Interviewer: The target is O-acetyl-ADP-ribose deacetylase, with this sequence: MGLQFIKGDITEIKADVIVNAANTELKHGGGVARAILLKGGKIIQEESDKIGWVDLGDFAITSAGNLKAKKIVHIPTIDYKNSKKISYSMLESVLIKVFSWCKENKMKSIALPLLGTGVVGLEKERAKEIIKKVARDFEDLDVMVVEK

The starting minibinder is: MDEEFEEKIEERLQELMERALEKLEEFKESNEELKGYPDSDLFEAIFAFFLFYLNHKEGGKENYEEDLEEFIEEQKEDYGEPFLIIEEFGEQLL

In silico complex, binder last:
Amino acid sequence: MGLQFIKGDITEIKADVIVNAANTELKHGGGVARAILLKGGKIIQEESDKIGWVDLGDFAITSAGNLKAKKIVHIPTIDYKNSKKISYSMLESVLIKVFSWCKENKMKSIALPLLGTGVVGLEKERAKEIIKKVARDFEDLDVMVVEK
Amino acid sequence: MDEEFEEKIEERLQELMERALEKLEEFKESNEELKGYPDSDLFEAIFAFFLFYLNHKEGGKENYEEDLEEFIEEQKEDYGEPFLIIEEFGEQLL
């Protein structure tokens, strides 16, 4: 029922949806993506491989394996093949898409990291303001922003 | 200014990633510790280093060496000790 900021391990959170900070190839090698793969199991990578590619500004969905979620939403923050990275405007746009998908699919809760604030270099406070802005339009969705 | 800076970052990143691609096989042949890693992991790690470097050096930030030590420790959690080898490879291409 609302928006929360939590310190913790996103792979241990119970939510209808867990968001992965992915790359555009959906090859889960580092960061949150690696943690999700290790905890959730290889089915996540197998399903990701069948999808193959997701552009910056879009998202993909897999099952959640052994995580305490119904689905994983993969949001790419880097595109190392084309040397691109997510921008603030793309972050806002994709969050609207993802939260809309949650509403349409009757997901009541979502846990996400501070997307783009690691190596990509988005400012944490600005990313938080974007999440707050988008979440205001989705009052029936419980949003948990998880920081390590 | 922000748009101009981001365009410079992307241009430099493209240049550096092209250099990395050209040298990757030679680098892997010289470093047996990397044999167990898929090319996607190596490229993602190199990409992360170049972004870290460009955001720090081209962004005019101070304390690069301290921030680099922190960055390396964070990346080693994910990629293990071979990340030091990957970081050195990235530095050679700068």

Designer: Every structure and binding effect here is computed rather than measured.

Interviewer: The first variant changes the binder with Gln14Met, Ser40Asn and Phe47Met. What happens?

Designer: It underperforms the starting design badly in silico, with no reliable placement on the target. Originally, Gln14 in the first helix touches target Ser83, while in the second helix Ser40 meets target Lys27 and Phe47 lies across target Ile78, Asp79, Tyr80 and Ser83. Trading that broad ring for a flexible chain may be costly, but the three changes cannot be separated.

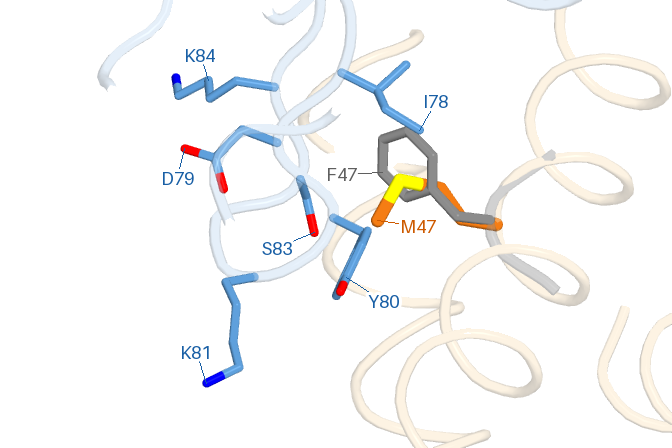
Phe47Met laid onto the earlier pose near target Ile78, Asp79, Tyr80 and Ser83, with the old side chain gray, the new one orange and target residues blue. These views use one predicted model apiece and draw its polar contacts as dashes; the description keeps to bonds found in a majority of the models.

Interviewer: What about Gly36Asp, in a binder loop?

Designer: That is predicted to boost binding, and the variant becomes the current lead. Neither glycine nor aspartate keeps steady contact with the target, although binder Ile9 now rests against target Lys85. Aspartate may restrain the loop and help position the helices, but the contacts don't establish a cause.

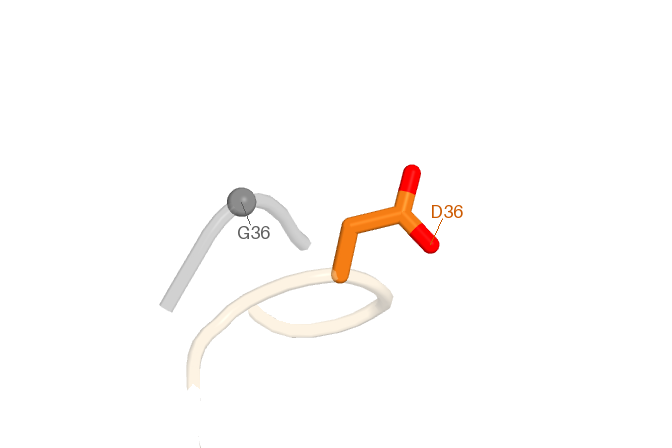
Gly36Asp, with no target residue close enough to be drawn.

Interviewer: And Glu44Leu, in the second helix?

Designer: It underperforms the current lead in silico. Glu44 hydrogen bonds to target Asn23 and the Gly30 backbone while lying against Ile78 and Tyr80. Leucine touches Asn23 and Tyr80, but its side chain cannot hydrogen bond. This spot seems to suit a long side chain with a polar tip.

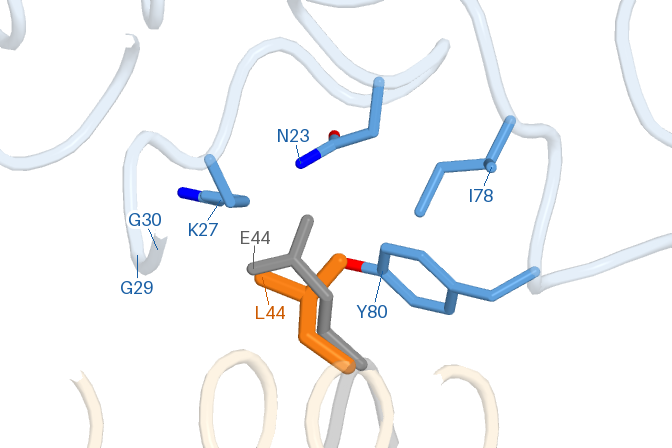
Glu44Leu near target Asn23, Gly30, Ile78 and Tyr80.

Interviewer: How does its neighbor fare with Phe43Met?

Designer: The change is predicted to diminish binding. Both side chains touch target Tyr80, but binder Glu44 loses its bond to the target's Gly30 backbone, and binder Asp78 no longer nestles against target Arg34. The cost may lie in a shift of the surrounding interface.

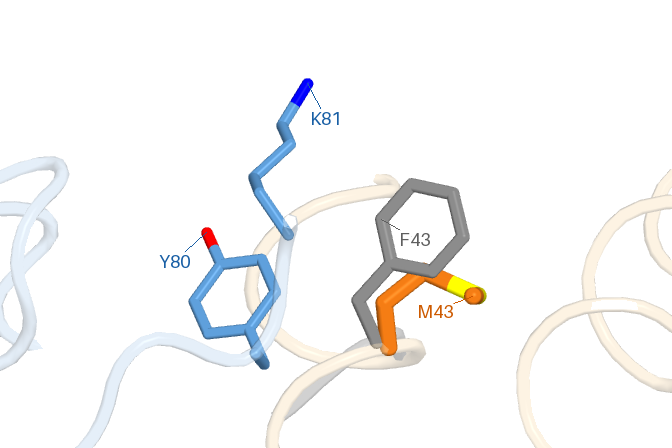
Phe43Met beside target Tyr80 and Lys81.

Interviewer: Suppose we combine Asp2Glu, Gln14Lys and Ser40His.

Designer: In silico, the combination underperforms the current lead. Glu2 forms a salt bridge with target Arg126, where Asp2 has no steady partner. However, Lys14 only grazes target Ser83, and His40 lacks serine's contact with target Lys27. Binder Glu44, Asp78 and Tyr79 also lose contacts with target Gly30, Arg34 and Gly29, respectively. The new charge pair apparently cannot offset those losses.

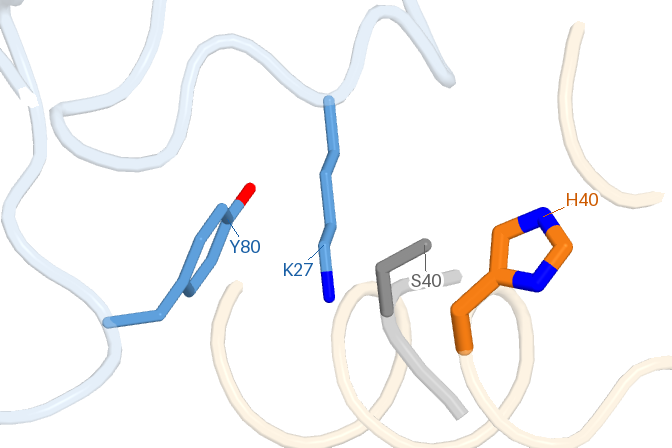
Ser40His near target Lys27 and Tyr80.

Interviewer: What does Asp2Glu do alongside Glu10Gln and Tyr79Leu?

Designer: This set is predicted to diminish binding sharply. Glu2 reaches target Tyr88 and Arg126, and Gln10 keeps glutamate's bond to the target's Lys85 backbone while adding one to Ser83. But in the third helix, Leu79 loses the hold that tyrosine has on target Gly29 and Gly30, and binder residues 40, 43 and 44 shed contacts too. Glycines leave backbone exposed, which probably suits a flat ring, though no single change can be blamed.

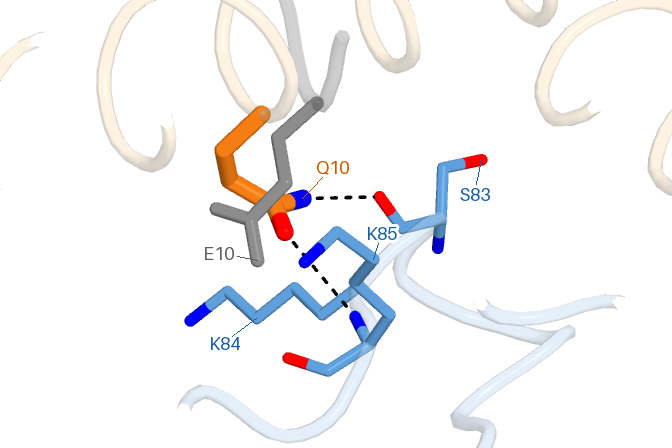
Glu10Gln beside target Ser83, Lys84 and Lys85.

Interviewer: Take Glu44Asp, Phe47Leu and Ala48Leu, all in the second helix.

Designer: They underperform by a wide margin in silico, and the complex cannot be modelled with confidence. In the current lead, Glu44 reaches target Asn23, Phe47 covers the stretch around target Tyr80, and Ala48 touches target Val119. Shortening the acid, removing the ring and adding bulk could each disturb that fit.

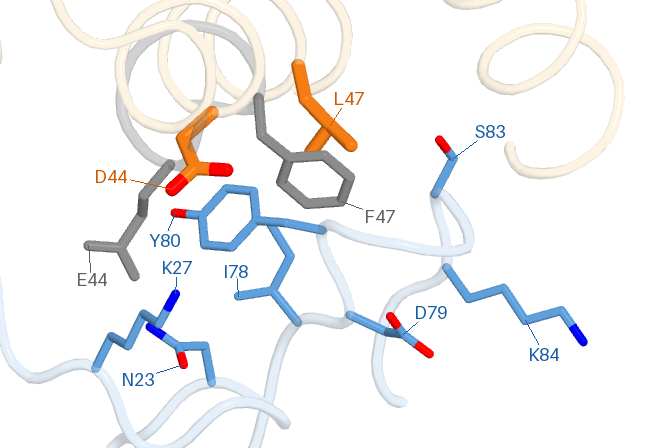
Phe47Leu and Glu44Asp near target Asn23, Ile78, Tyr80 and Ser83.

Interviewer: And Ser40His by itself?

Designer: Alone, it is predicted to diminish binding. Histidine fails to keep serine's contact with target Lys27, and nearby binder Glu44 loses its links to target Asn23, Gly30 and Ile78. The first helix gains contacts with target Lys84 and Ser87, so in this setting the larger residue may shift how the binder sits.

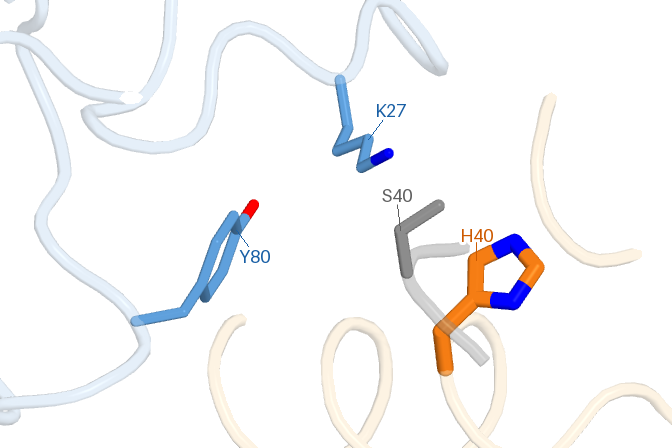
Ser40His with target Lys27 and Tyr80.

Interviewer: How about Glu6Ile, Ser40Glu and Glu77Lys?

Designer: That variant heavily underperforms in silico and has no dependable bound arrangement. In the current lead, Glu6 leans on target Tyr88, Ser40 meets target Lys27, and Glu77 brushes target Arg34. Lysine at 77 might repel that arginine, but this is only a guess about one change among three.

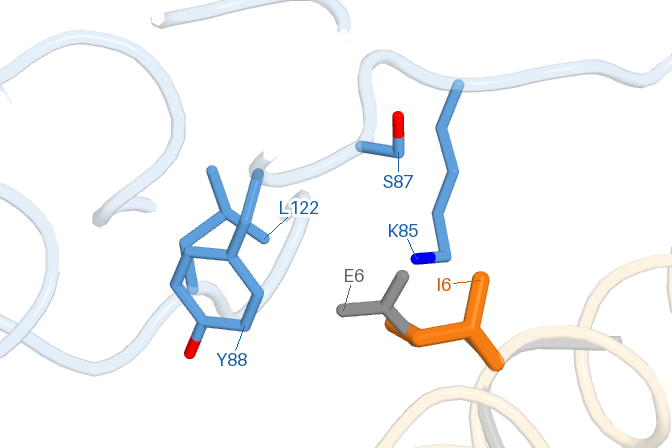
Glu6Ile laid onto the earlier pose near target Lys85, Ser87, Tyr88 and Leu122.

Interviewer: What comes of Glu6Lys, Glu10Tyr and Phe47Leu?

Designer: A steep drop in binding is predicted, with the binder's position left uncertain. The changes replace Glu6, which touches target Tyr88, and Glu10, which bonds to the target's Lys85 backbone, along with the Phe47 ring. Removing acids and adding a positive charge near target Lys84 and Lys85 is plausibly unfavorable, though losing the ring could matter as much.

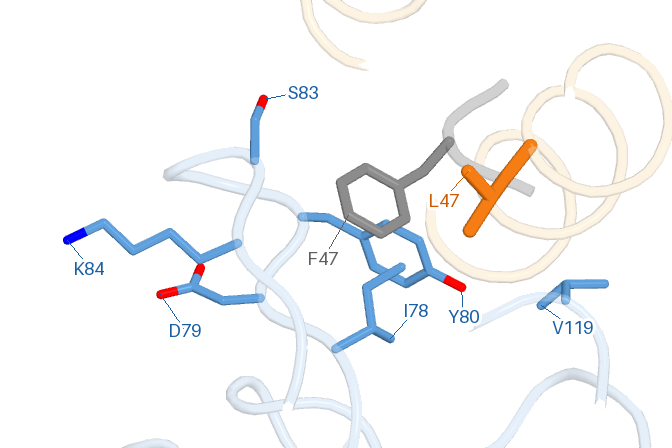
Phe47Leu near target Ile78, Asp79, Tyr80 and Ser83.

Interviewer: What about the single change Asn55Arg, in the second helix?

Designer: It is predicted to diminish binding greatly. Asparagine's compact amide hydrogen bonds to the backbone of target Val119 and Val120. Arginine retains only the Val120 bond and brings positive charge close to target Lys85. Binder Glu10 gains a salt bridge with that lysine, but binder Ile9 loses touch with it. Repulsion and a poorer backbone fit are the likely reasons.

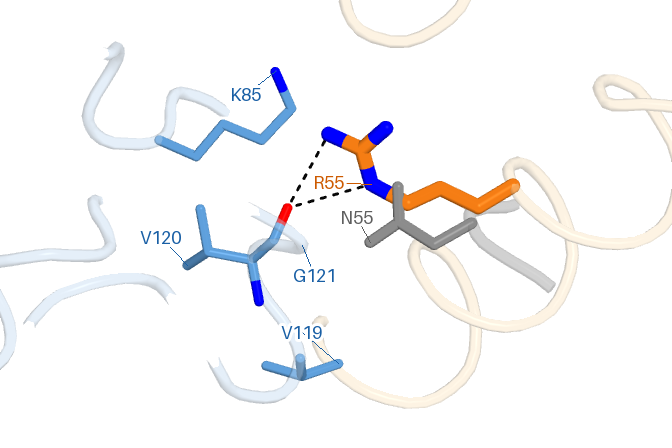
Asn55Arg beside target Lys85, Val119, Val120 and Gly121.

Interviewer: Consider Phe47Ser, Asn55Gln and Asp78Ser together.

Designer: They severely underperform the current lead in silico, leaving no credible docked structure. Serine cannot cover Phe47's surface, and glutamine may overshoot the backbone that Asn55 bonds to. Asp78, in the third helix, normally sits against target Gly30 and Arg34 and hydrogen bonds to Gly31 and Arg34. With all these sites altered, their individual costs are unknown.

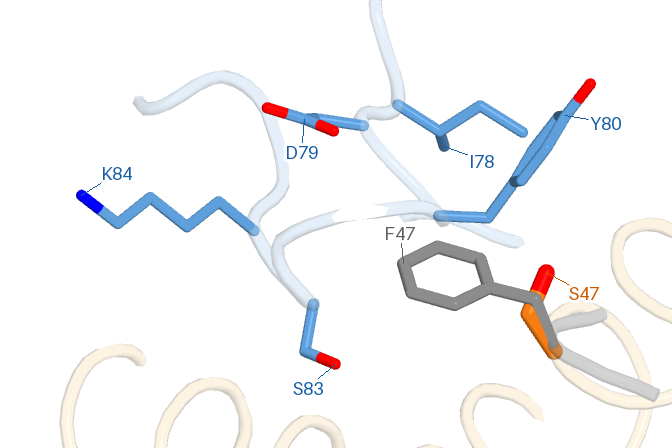
Phe47Ser laid onto the earlier pose near target Ile78, Asp79, Tyr80 and Ser83.

Interviewer: And Glu6Asp with Ser40His and Ala48Leu?

Designer: This variant outperforms in silico and becomes the current lead, with all three changes carried forward alongside Gly36Asp. Asp6 forms a salt bridge with target Lys85, where Glu6 rests on Tyr88. His40 keeps the contact with target Lys27 this time, while Leu48 only skims target Ile78 and Val119, the latter being alanine's partner. Binder Asp78 gains a salt bridge with target Arg34, and binder Asp2 and Glu10 settle against target Tyr88 and Lys84. Contacts from binder Leu13 and Gln14 to target Ser83 disappear, as does Glu44's bond to target Gly30.

Better charge pairing may explain the gain, but no one change earns the credit. Since Ser40His underperforms alone in silico, it is either helped or outweighed by its companions.

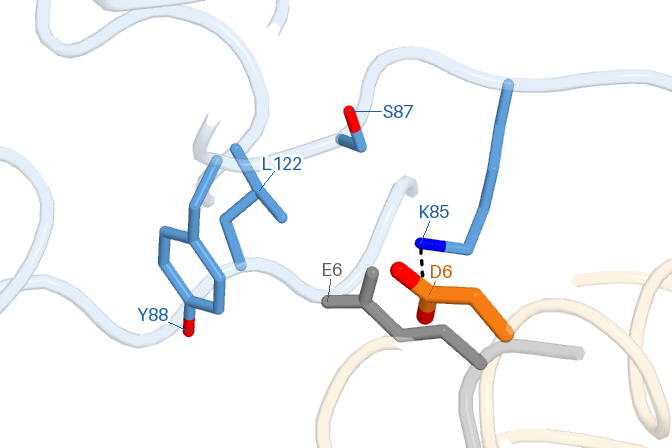
Glu6Asp near target Lys85, Ser87, Tyr88 and Leu122.

Interviewer: From there, what do Glu10Gln, Glu44Asp and Asp78Tyr do?

Designer: They are predicted to diminish binding substantially. Gln10 keeps backbone bonding but gives up the salt bridge with target Lys84. The shorter Asp44 still touches target Tyr80 but misses Asn23 and Ile78. Tyr78 lies on target Gly29 and Gly30 without aspartate's bonds to Gly31 and Arg34. Binder Asp2 also loses its salt bridge with target Arg126. New contacts around target Ser83 seem a poor exchange for these polar links.

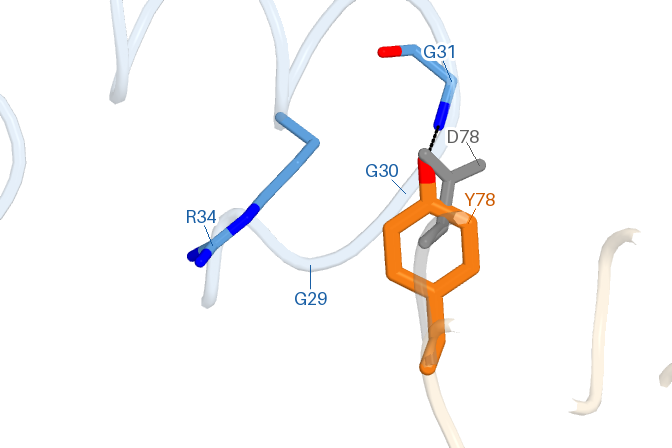
Asp78Tyr beside target Gly29, Gly30, Gly31 and Arg34.

Interviewer: How do Leu51Phe, Glu77Lys and Asp78Ile fare?

Designer: In silico they underperform drastically, and no trustworthy complex emerges. Leu51 fits against target Val119 and Val120, where phenylalanine may be too bulky. The other changes remove the acids near target Arg34, one lightly touching it and one salt bridged to it, and add a positive charge. Either crowding or mismatched charge could be responsible.

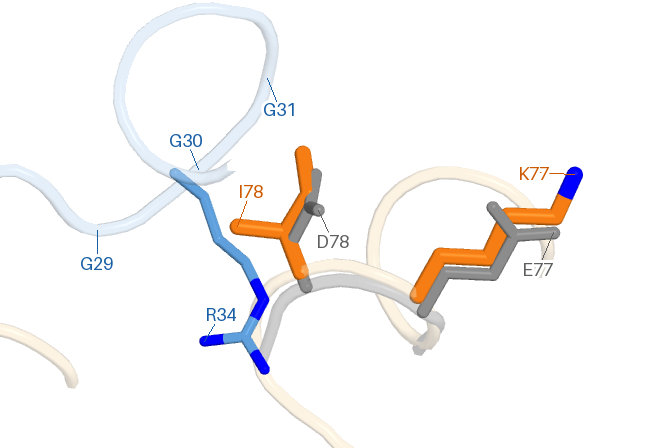
Asp78Ile and Glu77Lys laid onto the earlier pose near target Gly30, Gly31 and Arg34.

Interviewer: What happens with Asp6Leu alone?

Designer: It is predicted to diminish binding. Leucine rests on target Tyr88 but cannot form aspartate's salt bridge with target Lys85. Binder Phe47 gains contact with target Asp79, while binder Asp78 loses its backbone bond to target Arg34. The comparison suggests that charge pairing is worth more here than hydrophobic contact.

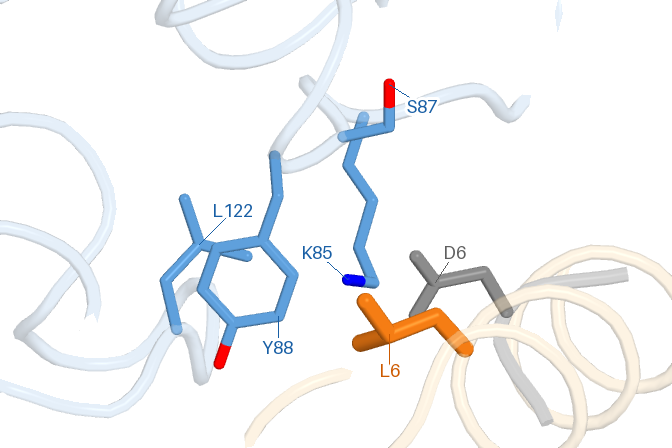
Asp6Leu near target Lys85, Ser87, Tyr88 and Leu122.

Interviewer: And Phe43Met on the current lead?

Designer: Predicted binding is essentially unchanged, so phenylalanine stays. Methionine keeps the contact with target Tyr80, although binder Asp78 loses its salt bridge with target Arg34. The same change underperforms in silico on the earlier lead, so its cost seems to depend on the surrounding residues.

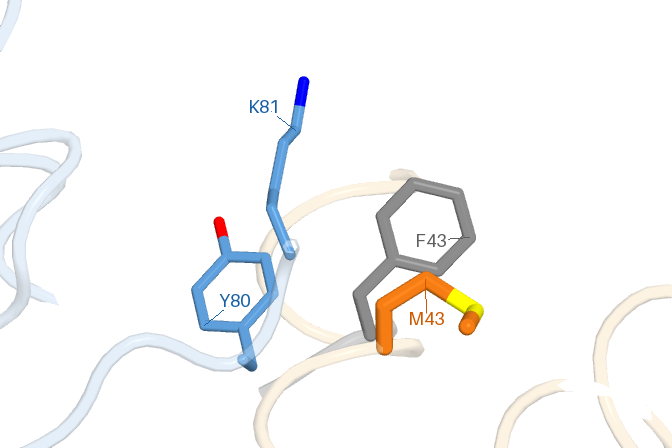
Phe43Met next to target Tyr80 and Lys81.

Interviewer: Which design is best overall?

Designer: The one carrying Glu6Asp, Gly36Asp, Ser40His and Ala48Leu. It far outperforms the starting design in silico, and its interface is modelled with confidence. Its sequence is: MDEEFDEKIEERLQELMERALEKLEEFKESNEELKDYPDHDLFEAIFLFFLFYLNHKEGGKENYEEDLEEFIEEQKEDYGEPFLIIEEFGEQLL

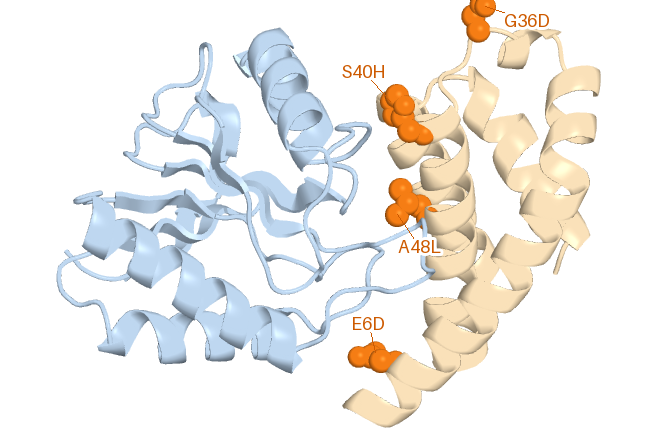
The whole final complex, with the target pale blue, the binder pale orange and side chains that differ from the start as orange spheres.

Interviewer: So what does this target want from a binder?

Designer: The predictions favor acids facing its positive residues: binder Asp2, Asp6, Glu10 and Asp78 pair with target Arg126, Lys85, Lys84 and Arg34, respectively. They also favor well-sized polar side chains, with Glu44 reaching target Asn23 and Asn55 bonding to the backbone of target Val119 and Val120.

Hydrophobic contact fills in the rest. Binder Phe47 covers target Ile78, Tyr80 and Ser83, Leu51 and Phe71 meet target Val119, and Tyr79 lies over target Gly29 and Gly30. Phe43 touches target Tyr80, where methionine is tolerated in one setting. Away from the target, aspartate is favored over glycine at binder position 36.

The predictions argue against leucine at binder positions 6 or 44, arginine at 55, and histidine at 40 as a lone change. Every variant replacing Phe47, Asp78 or Tyr79 also underperforms badly in silico, but always with other changes present, so the case for keeping each is less direct.